Mutating a nanobody against a P-II family nitrogen regulator

Target, a P-II family nitrogen regulator from a Gammaproteobacteria bacterium: MTIKRITAIVPVDMLETLERDLRRCGVPGVTVEPVQGYGKHPNYFRRDLMQNNARVILYAAAQRVDAIVAALVAGARAAGADAGILSVESIERLVSLADGRDVDASSLEQTE

Starting nanobody, numbered sequentially along the chain: EVQLVESGGGLVQAGGSLRLSCVASGINADLEAVAWYRQPPGNERDWVATILGEYAVEADSVKGRFTVSRDNAKNTLYLQMNSLEPEDTATYYCWDQSRNIWGQGTLVTVSS

Predicted structure:
Amino acid sequence: MTIKRITAIVPVDMLETLERDLRRCGVPGVTVEPVQGYGKHPNYFRRDLMQNNARVILYAAAQRVDAIVAALVAGARAAGADAGILSVESIERLVSLADGRDVDASSLEQTE
Amino acid sequence: EVQLVESGGGLVQAGGSLRLSCVASGINADLEAVAWYRQPPGNERDWVATILGEYAVEADSVKGRFTVSRDNAKNTLYLQMNSLEPEDTATYYCWDQSRNIWGQGTLVTVSS
Repeated sequence: MTIKRITAIVPVDMLETLERDLRRCGVPGVTVEPVQGYGKHPNYFRRDLMQNNARVILYAAAQRVDAIVAALVAGARAAGADAGILSVESIERLVSLADGRDVDASSLEQTE
Repeated sequence: EVQLVESGGGLVQAGGSLRLSCVASGINADLEAVAWYRQPPGNERDWVATILGEYAVEADSVKGRFTVSRDNAKNTLYLQMNSLEPEDTATYYCWDQSRNIWGQGTLVTVSS
């Protein structure tokens, strides 16, 4: 059983769309971190040209990754996104601090 | 609870076509975030296509030959498979991503 970490760096105005689409995909939770960076769209109102972005981190079972990535890309394109990146990384171990147990892939599904 | 039932599989000659159906039933059944996966004999499940809200996305390996669609009035997800090849032989599964519910699968065999 394999767990992957998906990390997306997107403009902050895309965050609501990204979170909605992840919820639809059954992702139970994400971590959001404000970040700054420069690239294709510098912020010329700042001396350092930095743009405010969001770093969104989530974990998913490997078998879900292709479907999640395809859905996030489709959602971003429909929202008019022309910036942002997403990476997928393998995770050796994921542990819940609440109970000290390894997280298995089935516990990463959203439950309502 | 929601249940998914696939149908439409069978034996077909290379170059032929099949249309798979996946009917969702149960309380609060919907097809907002659902996918087709396939499992070739002796292999792991591979993602084939996804519906997320109004987005429809097919994997690159089947793009142009397979089309995913949905009929919300019938709570039915479809996979139209054209130009079938022997390597398309697999058990095809419907998957509700938001609830992590799988159908029991329908076998597609493509003979040369």

All structures and binding changes here are computed predictions, not measurements.

Q: Nanobody Y55, in CDR2, hydrogen-bonds to target R20 and lies against A74, G75 and A78, while nanobody W95, in CDR3, rests on target R64. Is Y55→S + W95→Y harmful or helpful?

A: Very helpful, by prediction, and this candidate becomes the reference. S55 hydrogen-bonds to the backbone of target A74, Y95 bonds to target R64, and nanobody T50 gains contact with target A70 and A71. A smaller residue may let CDR2 sit closer, though either mutation could be responsible.

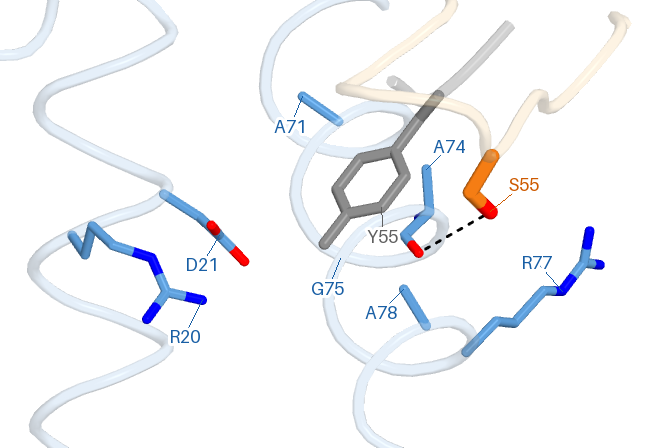
Y55→S, with the old side chain gray, the new one orange, and target residues including R20, A74 and A78 blue. Throughout, dashed lines are the polar contacts of just the one model drawn; some don't hold up in repeat predictions, and the text doesn't count them.

Q: In CDR1, E32 forms a salt bridge with target R24, and A35 grazes target A67. What does E32→K + A35→Y do to the interaction?

A: It loosens the predicted interaction greatly, and no reliable pose emerges. Lysine may repel target R24, and tyrosine may not fit alanine's space.

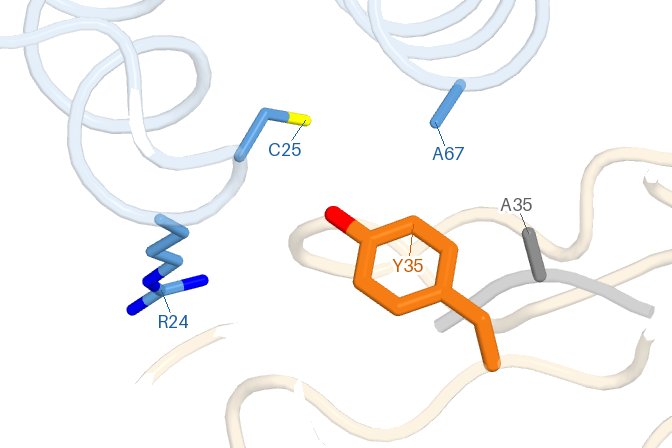
A35→Y with target R24, C25 and A67.

Q: Nanobody S55 bonds to the backbone of target A74, and N100, in CDR3, to target E109. If we make S55→V + N100→Y, do we lose affinity?

A: Yes, predicted affinity falls sharply. V55 touches target A74 and A78, and Y100 bonds to the backbone of target G26 and Q110. These contacts apparently cannot replace the two original hydrogen bonds, plus another lost between nanobody S98 and target R24.

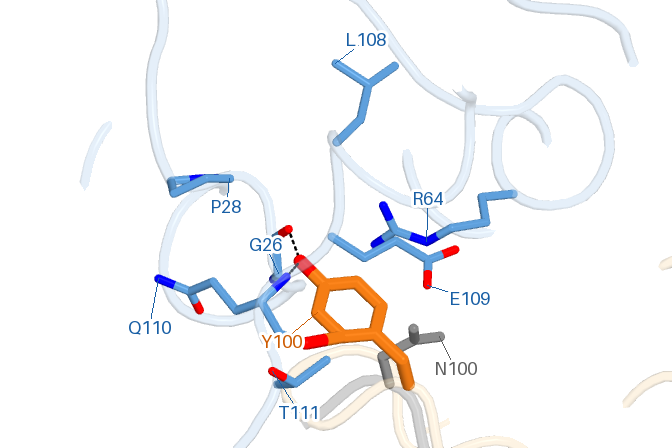
N100→Y among target G26, R64, E109 and Q110.

Q: In CDR2, T50 rests on target A70 and A71, and S55 bonds to target A74. Is T50→L + S55→R harmful or helpful?

A: Harmful, the model suggests. R55 gains a salt bridge with target D21, but L50 only brushes target A67 and A71. Poorer packing along this alanine-rich helix probably outweighs the new charge pair.

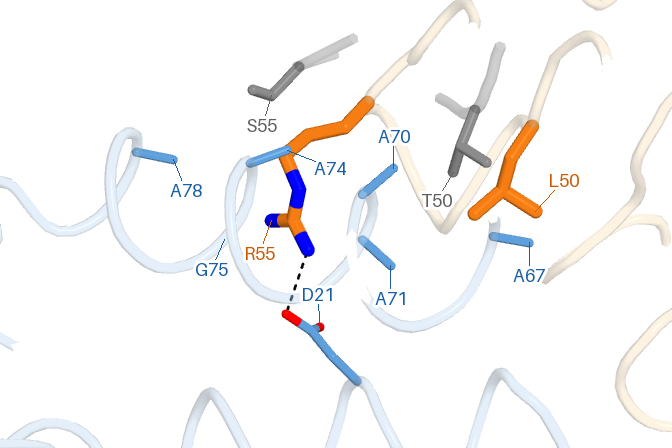
T50→L + S55→R with target D21, A70, A71 and A74.

Q: In CDR2, L52 touches target D21, R24 and A71, and in CDR3, Q97 touches target C25 and A67. What does L52→F + Q97→M do to the interaction?

A: It tightens the modelled interaction, and both mutations enter the reference. F52 additionally reaches target C25, A74 and G75, while M97 adds target I68 and bonds through its own backbone to target R64. S55 loses its hydrogen bond, but broader nonpolar contact plausibly more than compensates.

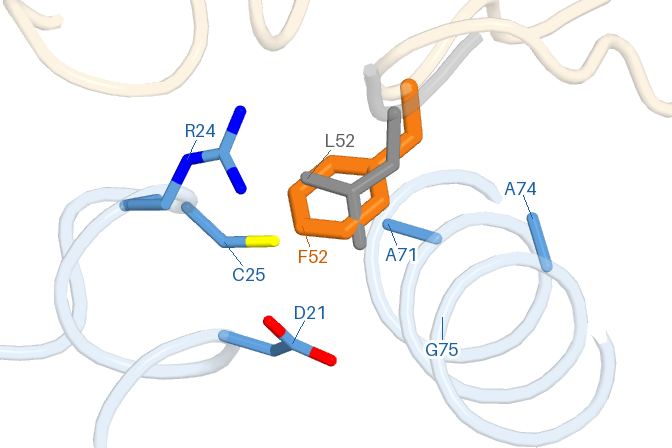
L52→F with target D21, R24, C25, A71 and A74.

Q: Nanobody E32 pairs with target R24, while S98, in CDR3, skims target R24, C25, G26 and Q110. Does E32→K + S98→I cost affinity?

A: Yes, computed affinity drops steeply. I98 leans on target R24 and its backbone bonds to target T111, but K32 finds no lasting partner. The lost salt bridge is the likely cause.

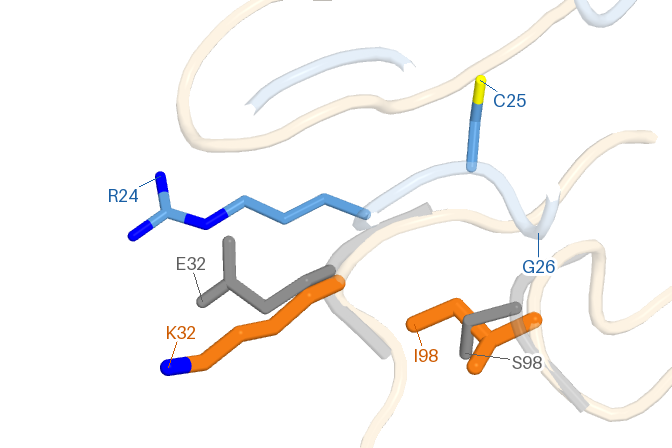
E32→K + S98→I beside target R24, C25 and G26.

Q: Nanobody F52 spans the target's helices around R24 and A71, and Y95 hydrogen-bonds to target R64. Is F52→L + Y95→W harmful or helpful?

A: Neither, by prediction, so the reference stays. L52 covers less surface, and W95 lies against target R64 and A67 without the hydrogen bond. Nanobody T50 and S55 gain bonds to the target backbone, perhaps balancing the losses.

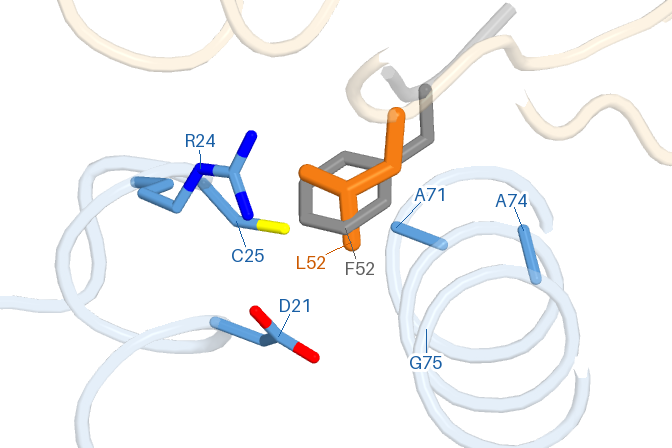
F52→L with target D21, R24, A71 and A74.

Q: Nanobody E32 holds its salt bridge to target R24, and S55 touches target A74. What does E32→Y + S55→W do to the interaction?

A: Predicted binding is far weaker, with no dependable pose. Tyrosine removes the negative charge, and tryptophan may crowd the helix.

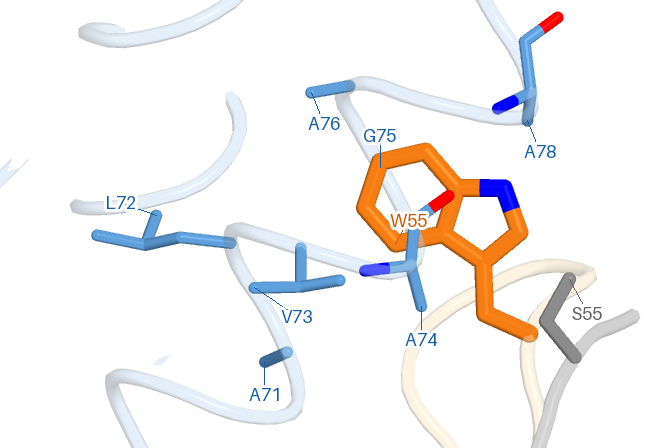
S55→W laid onto the reference pose, near target A71, A74, G75 and A78.

Q: Nanobody F52 covers target D21, R24, C25, A71, A74 and G75, and Y95 bonds to target R64. If we make F52→W + Y95→H, do we lose affinity?

A: Yes, a large loss is expected. W52 keeps most contacts and bonds to the backbone of target A71, but H95 hardly reaches target R64. Histidine may be too short, and tryptophan may displace nanobody T50, which loses touch with target A71.

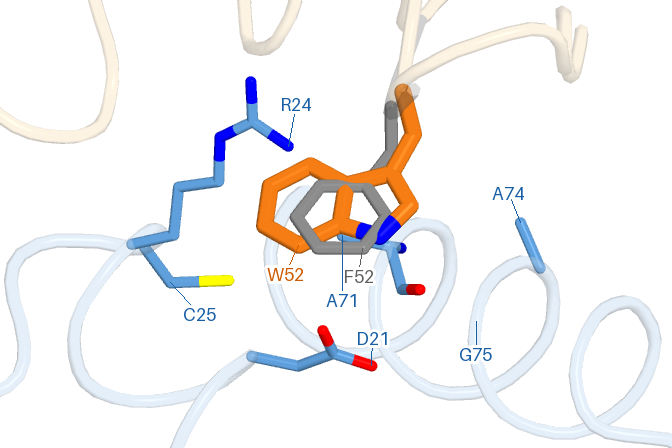
F52→W with target D21, R24, C25 and A71.

Q: Nanobody F52 lies across the same patch around target R24 and A71, while S98 only skims target R24 and its surroundings. Is F52→L + S98→K harmful or helpful?

A: Helpful, in the model, and this candidate is the new reference. K98 lies against target R24, L52 keeps target D21, R24 and A71, and nanobody T50 and S55 bond to the backbone of target A67 and A74, respectively. Those bonds also appear with F52→L + Y95→W, suggesting that leucine lets CDR2 settle, though neither mutation is tested alone.

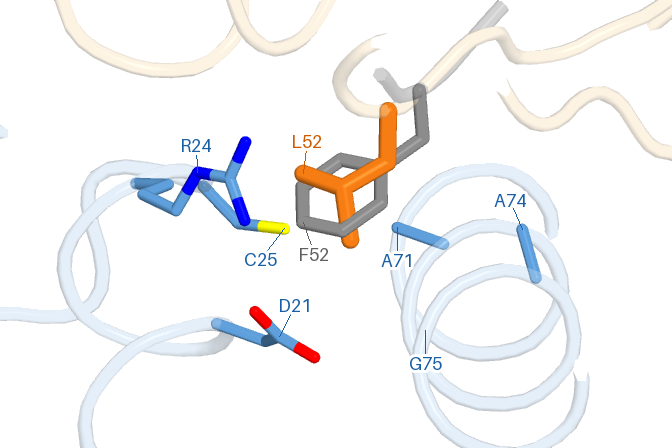
F52→L beside target D21, R24, A71 and A74.

Q: Nanobody T50 now bonds to target A67 and rests on A70 and A71, while R99, in CDR3, grazes target Q110. What does T50→N + R99→I do to the interaction?

A: It loosens the computed interaction severely. I99 touches target E112, and N50 keeps the bond but leaves target A70 and A71. Nanobody S55 also loses target A74, so threonine's shape probably matters alongside its hydrogen bond.

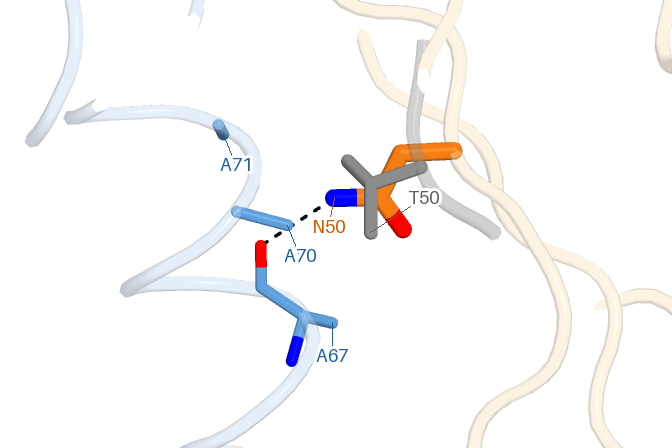
T50→N with target A67, A70 and A71.

Q: Nanobody L52 touches target D21, R24 and A71, and M97 nestles among target C25, A67 and I68. Does L52→F + M97→W cost affinity?

A: Yes, predicted affinity plunges, and the model cannot place the nanobody with confidence. Since an earlier reference tolerates F52, the bulk of W97 is the likelier problem.

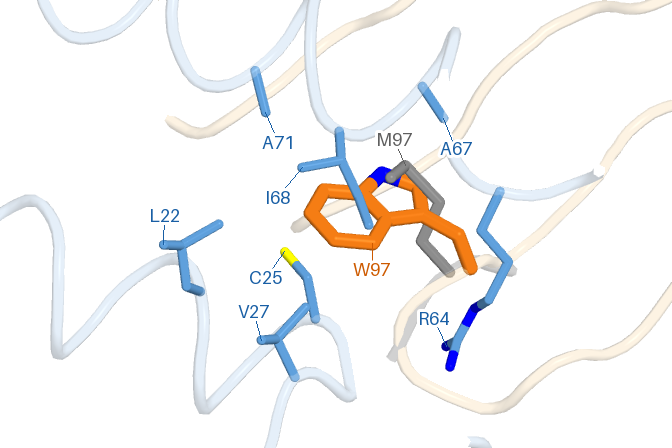
M97→W among target C25, R64, A67 and I68.

Q: Nanobody Y95 bonds to target R64, and M97 contacts target C25, A67 and I68. Is Y95→M + M97→Y harmful or helpful?

A: Very harmful, by prediction. The pose shifts: M95 only brushes target A67, Y97 lies on target A67, A70 and A71, and framework Y37 loses its bond to target Q63. A ring may not fit where flexible methionine does.

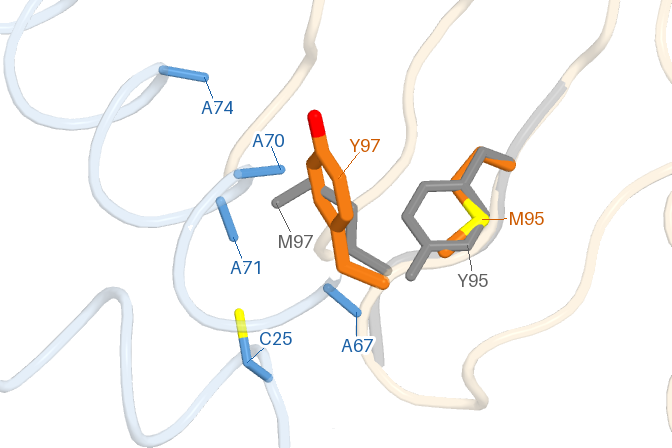
Y95→M + M97→Y, with the reference laid onto the new pose, near target C25, A67, A70 and A71.

Q: In CDR2, G53 scarcely meets target R24, and S55 bonds to target A74. What does G53→L + S55→R do to the interaction?

A: Nothing notable; the predicted interaction holds and the reference is unchanged. L53 touches target R24, R55 touches target A74 and A78, and nanobody R99 forms a salt bridge with target E112. These gains may offset serine's lost bond.

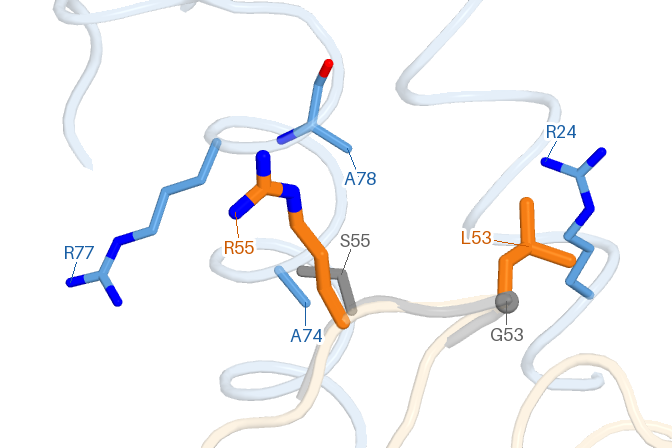
G53→L + S55→R with target R24, A74, R77 and A78.

Q: Nanobody E32 pairs with target R24, and T50 bonds to the backbone of target A67. If we make E32→D + T50→F, do we lose affinity?

A: Yes, modelled affinity falls a long way. D32 keeps the salt bridge, while F50 touches target C25, A70 and A71 without the hydrogen bond. The ring probably pushes CDR2 outward, since L52 loses target A71 and S55 loses target A74.

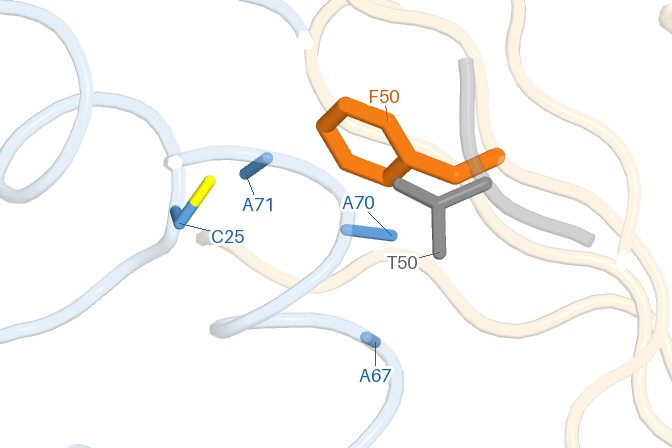
T50→F with target C25, A67, A70 and A71.

Q: Nanobody T50 engages target A67, A70 and A71, and N100 hydrogen-bonds to target E109. Is T50→S + N100→T harmful or helpful?

A: Strongly harmful, the model predicts. S50 only grazes target A67, T100 touches target E109 without bonding, and nanobody S55 again loses target A74. Both threonine's methyl group at 50 and asparagine's reach at 100 may be missed.

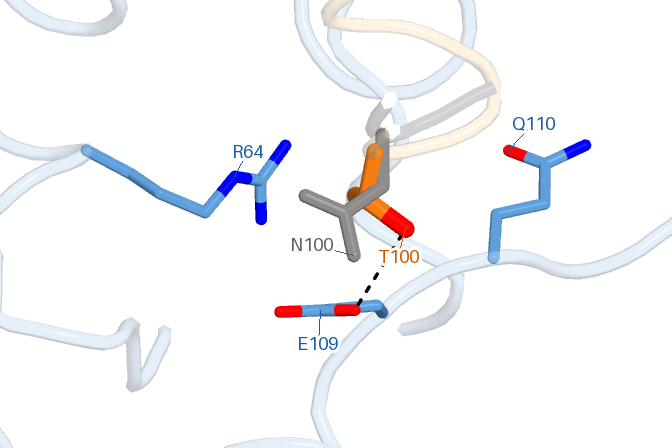
N100→T with target R64, E109 and Q110.

Q: Nanobody E32 and K98 both meet target R24, by salt bridge and packing respectively. What does E32→Y + K98→I do to the interaction?

A: It greatly loosens the predicted interaction. Both new residues touch target R24, and I98 adds target T111, but nanobody L52 loses target R24. Packing seems a poor substitute for the charge pair.

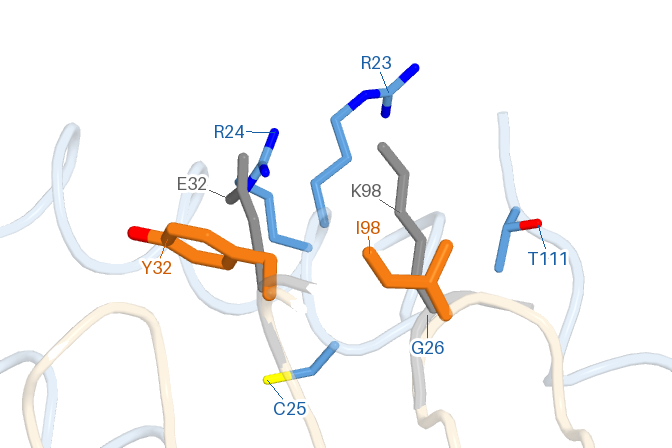
E32→Y + K98→I near target R24, C25 and T111.

Q: Nanobody L52 sits against target D21, R24 and A71, and R99 brushes target Q110. Does L52→Q + R99→L cost affinity?

A: Yes, computed affinity falls. Q52 hydrogen-bonds to target D21 and the A71 backbone but leaves R24, and L99 makes no stable contact. The new bonds may not repay the cost of stripping water from glutamine.

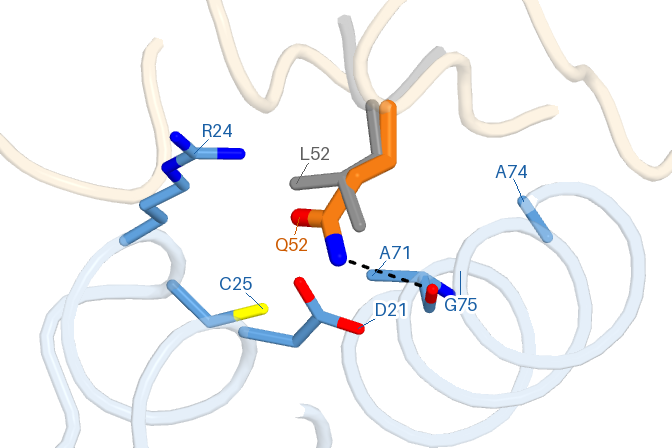
L52→Q with target D21, R24 and A71.

Q: In CDR2, T50 fits against target A67, A70 and A71, and A56 grazes target A74. Is T50→W + A56→V harmful or helpful?

A: Very harmful, by prediction, with no trustworthy pose to explain why. Tryptophan is probably too large for threonine's place, though valine may contribute.

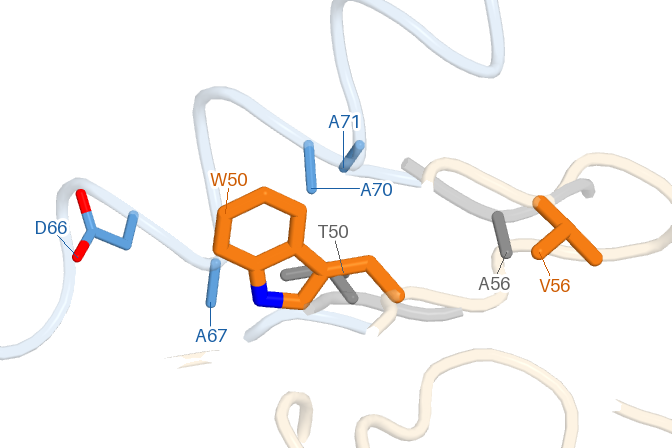
T50→W + A56→V with target D66, A67, A70 and A71.

The best design carries Y55→S + W95→Y + Q97→M + S98→K and is predicted to bind far better than the starting nanobody, with a confidently modelled interface.

Its sequence: EVQLVESGGGLVQAGGSLRLSCVASGINADLEAVAWYRQPPGNERDWVATILGESAVEADSVKGRFTVSRDNAKNTLYLQMNSLEPEDTATYYCYDMKRNIWGQGTLVTVSS

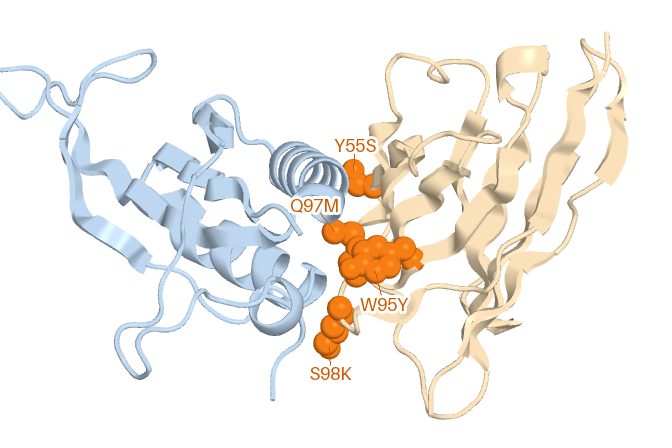
The final complex, with the target pale blue, the nanobody pale orange and the side chains that differ from the start as orange spheres.

The predictions favor a binder that lies close against the target's alanine-rich helix. In CDR2, that means threonine at 50 for both packing and a hydrogen bond to the target backbone, and a moderately sized nonpolar residue, leucine or phenylalanine, at 52. Serine at 55 adds another bond to the backbone, though arginine is tolerated alongside L53. Nanobody Y37, W47 and V57, never mutated, also contact this helix.

Around that core, the predictions favor glutamate at 32 to pair with target R24, flexible methionine at 97 against target C25, A67 and I68, and asparagine at 100 to bond with target E109. Tyrosine, or perhaps tryptophan, at 95 suits target R64, and lysine at 98 can lie along target R24.

They disfavor removing the negative charge at 32, replacing T50 or N100, and putting a ring at 97. Because the mutations come in pairs, each of these preferences is an inference, but added contacts seldom make up for a lost salt bridge or a disturbed fit along the helix.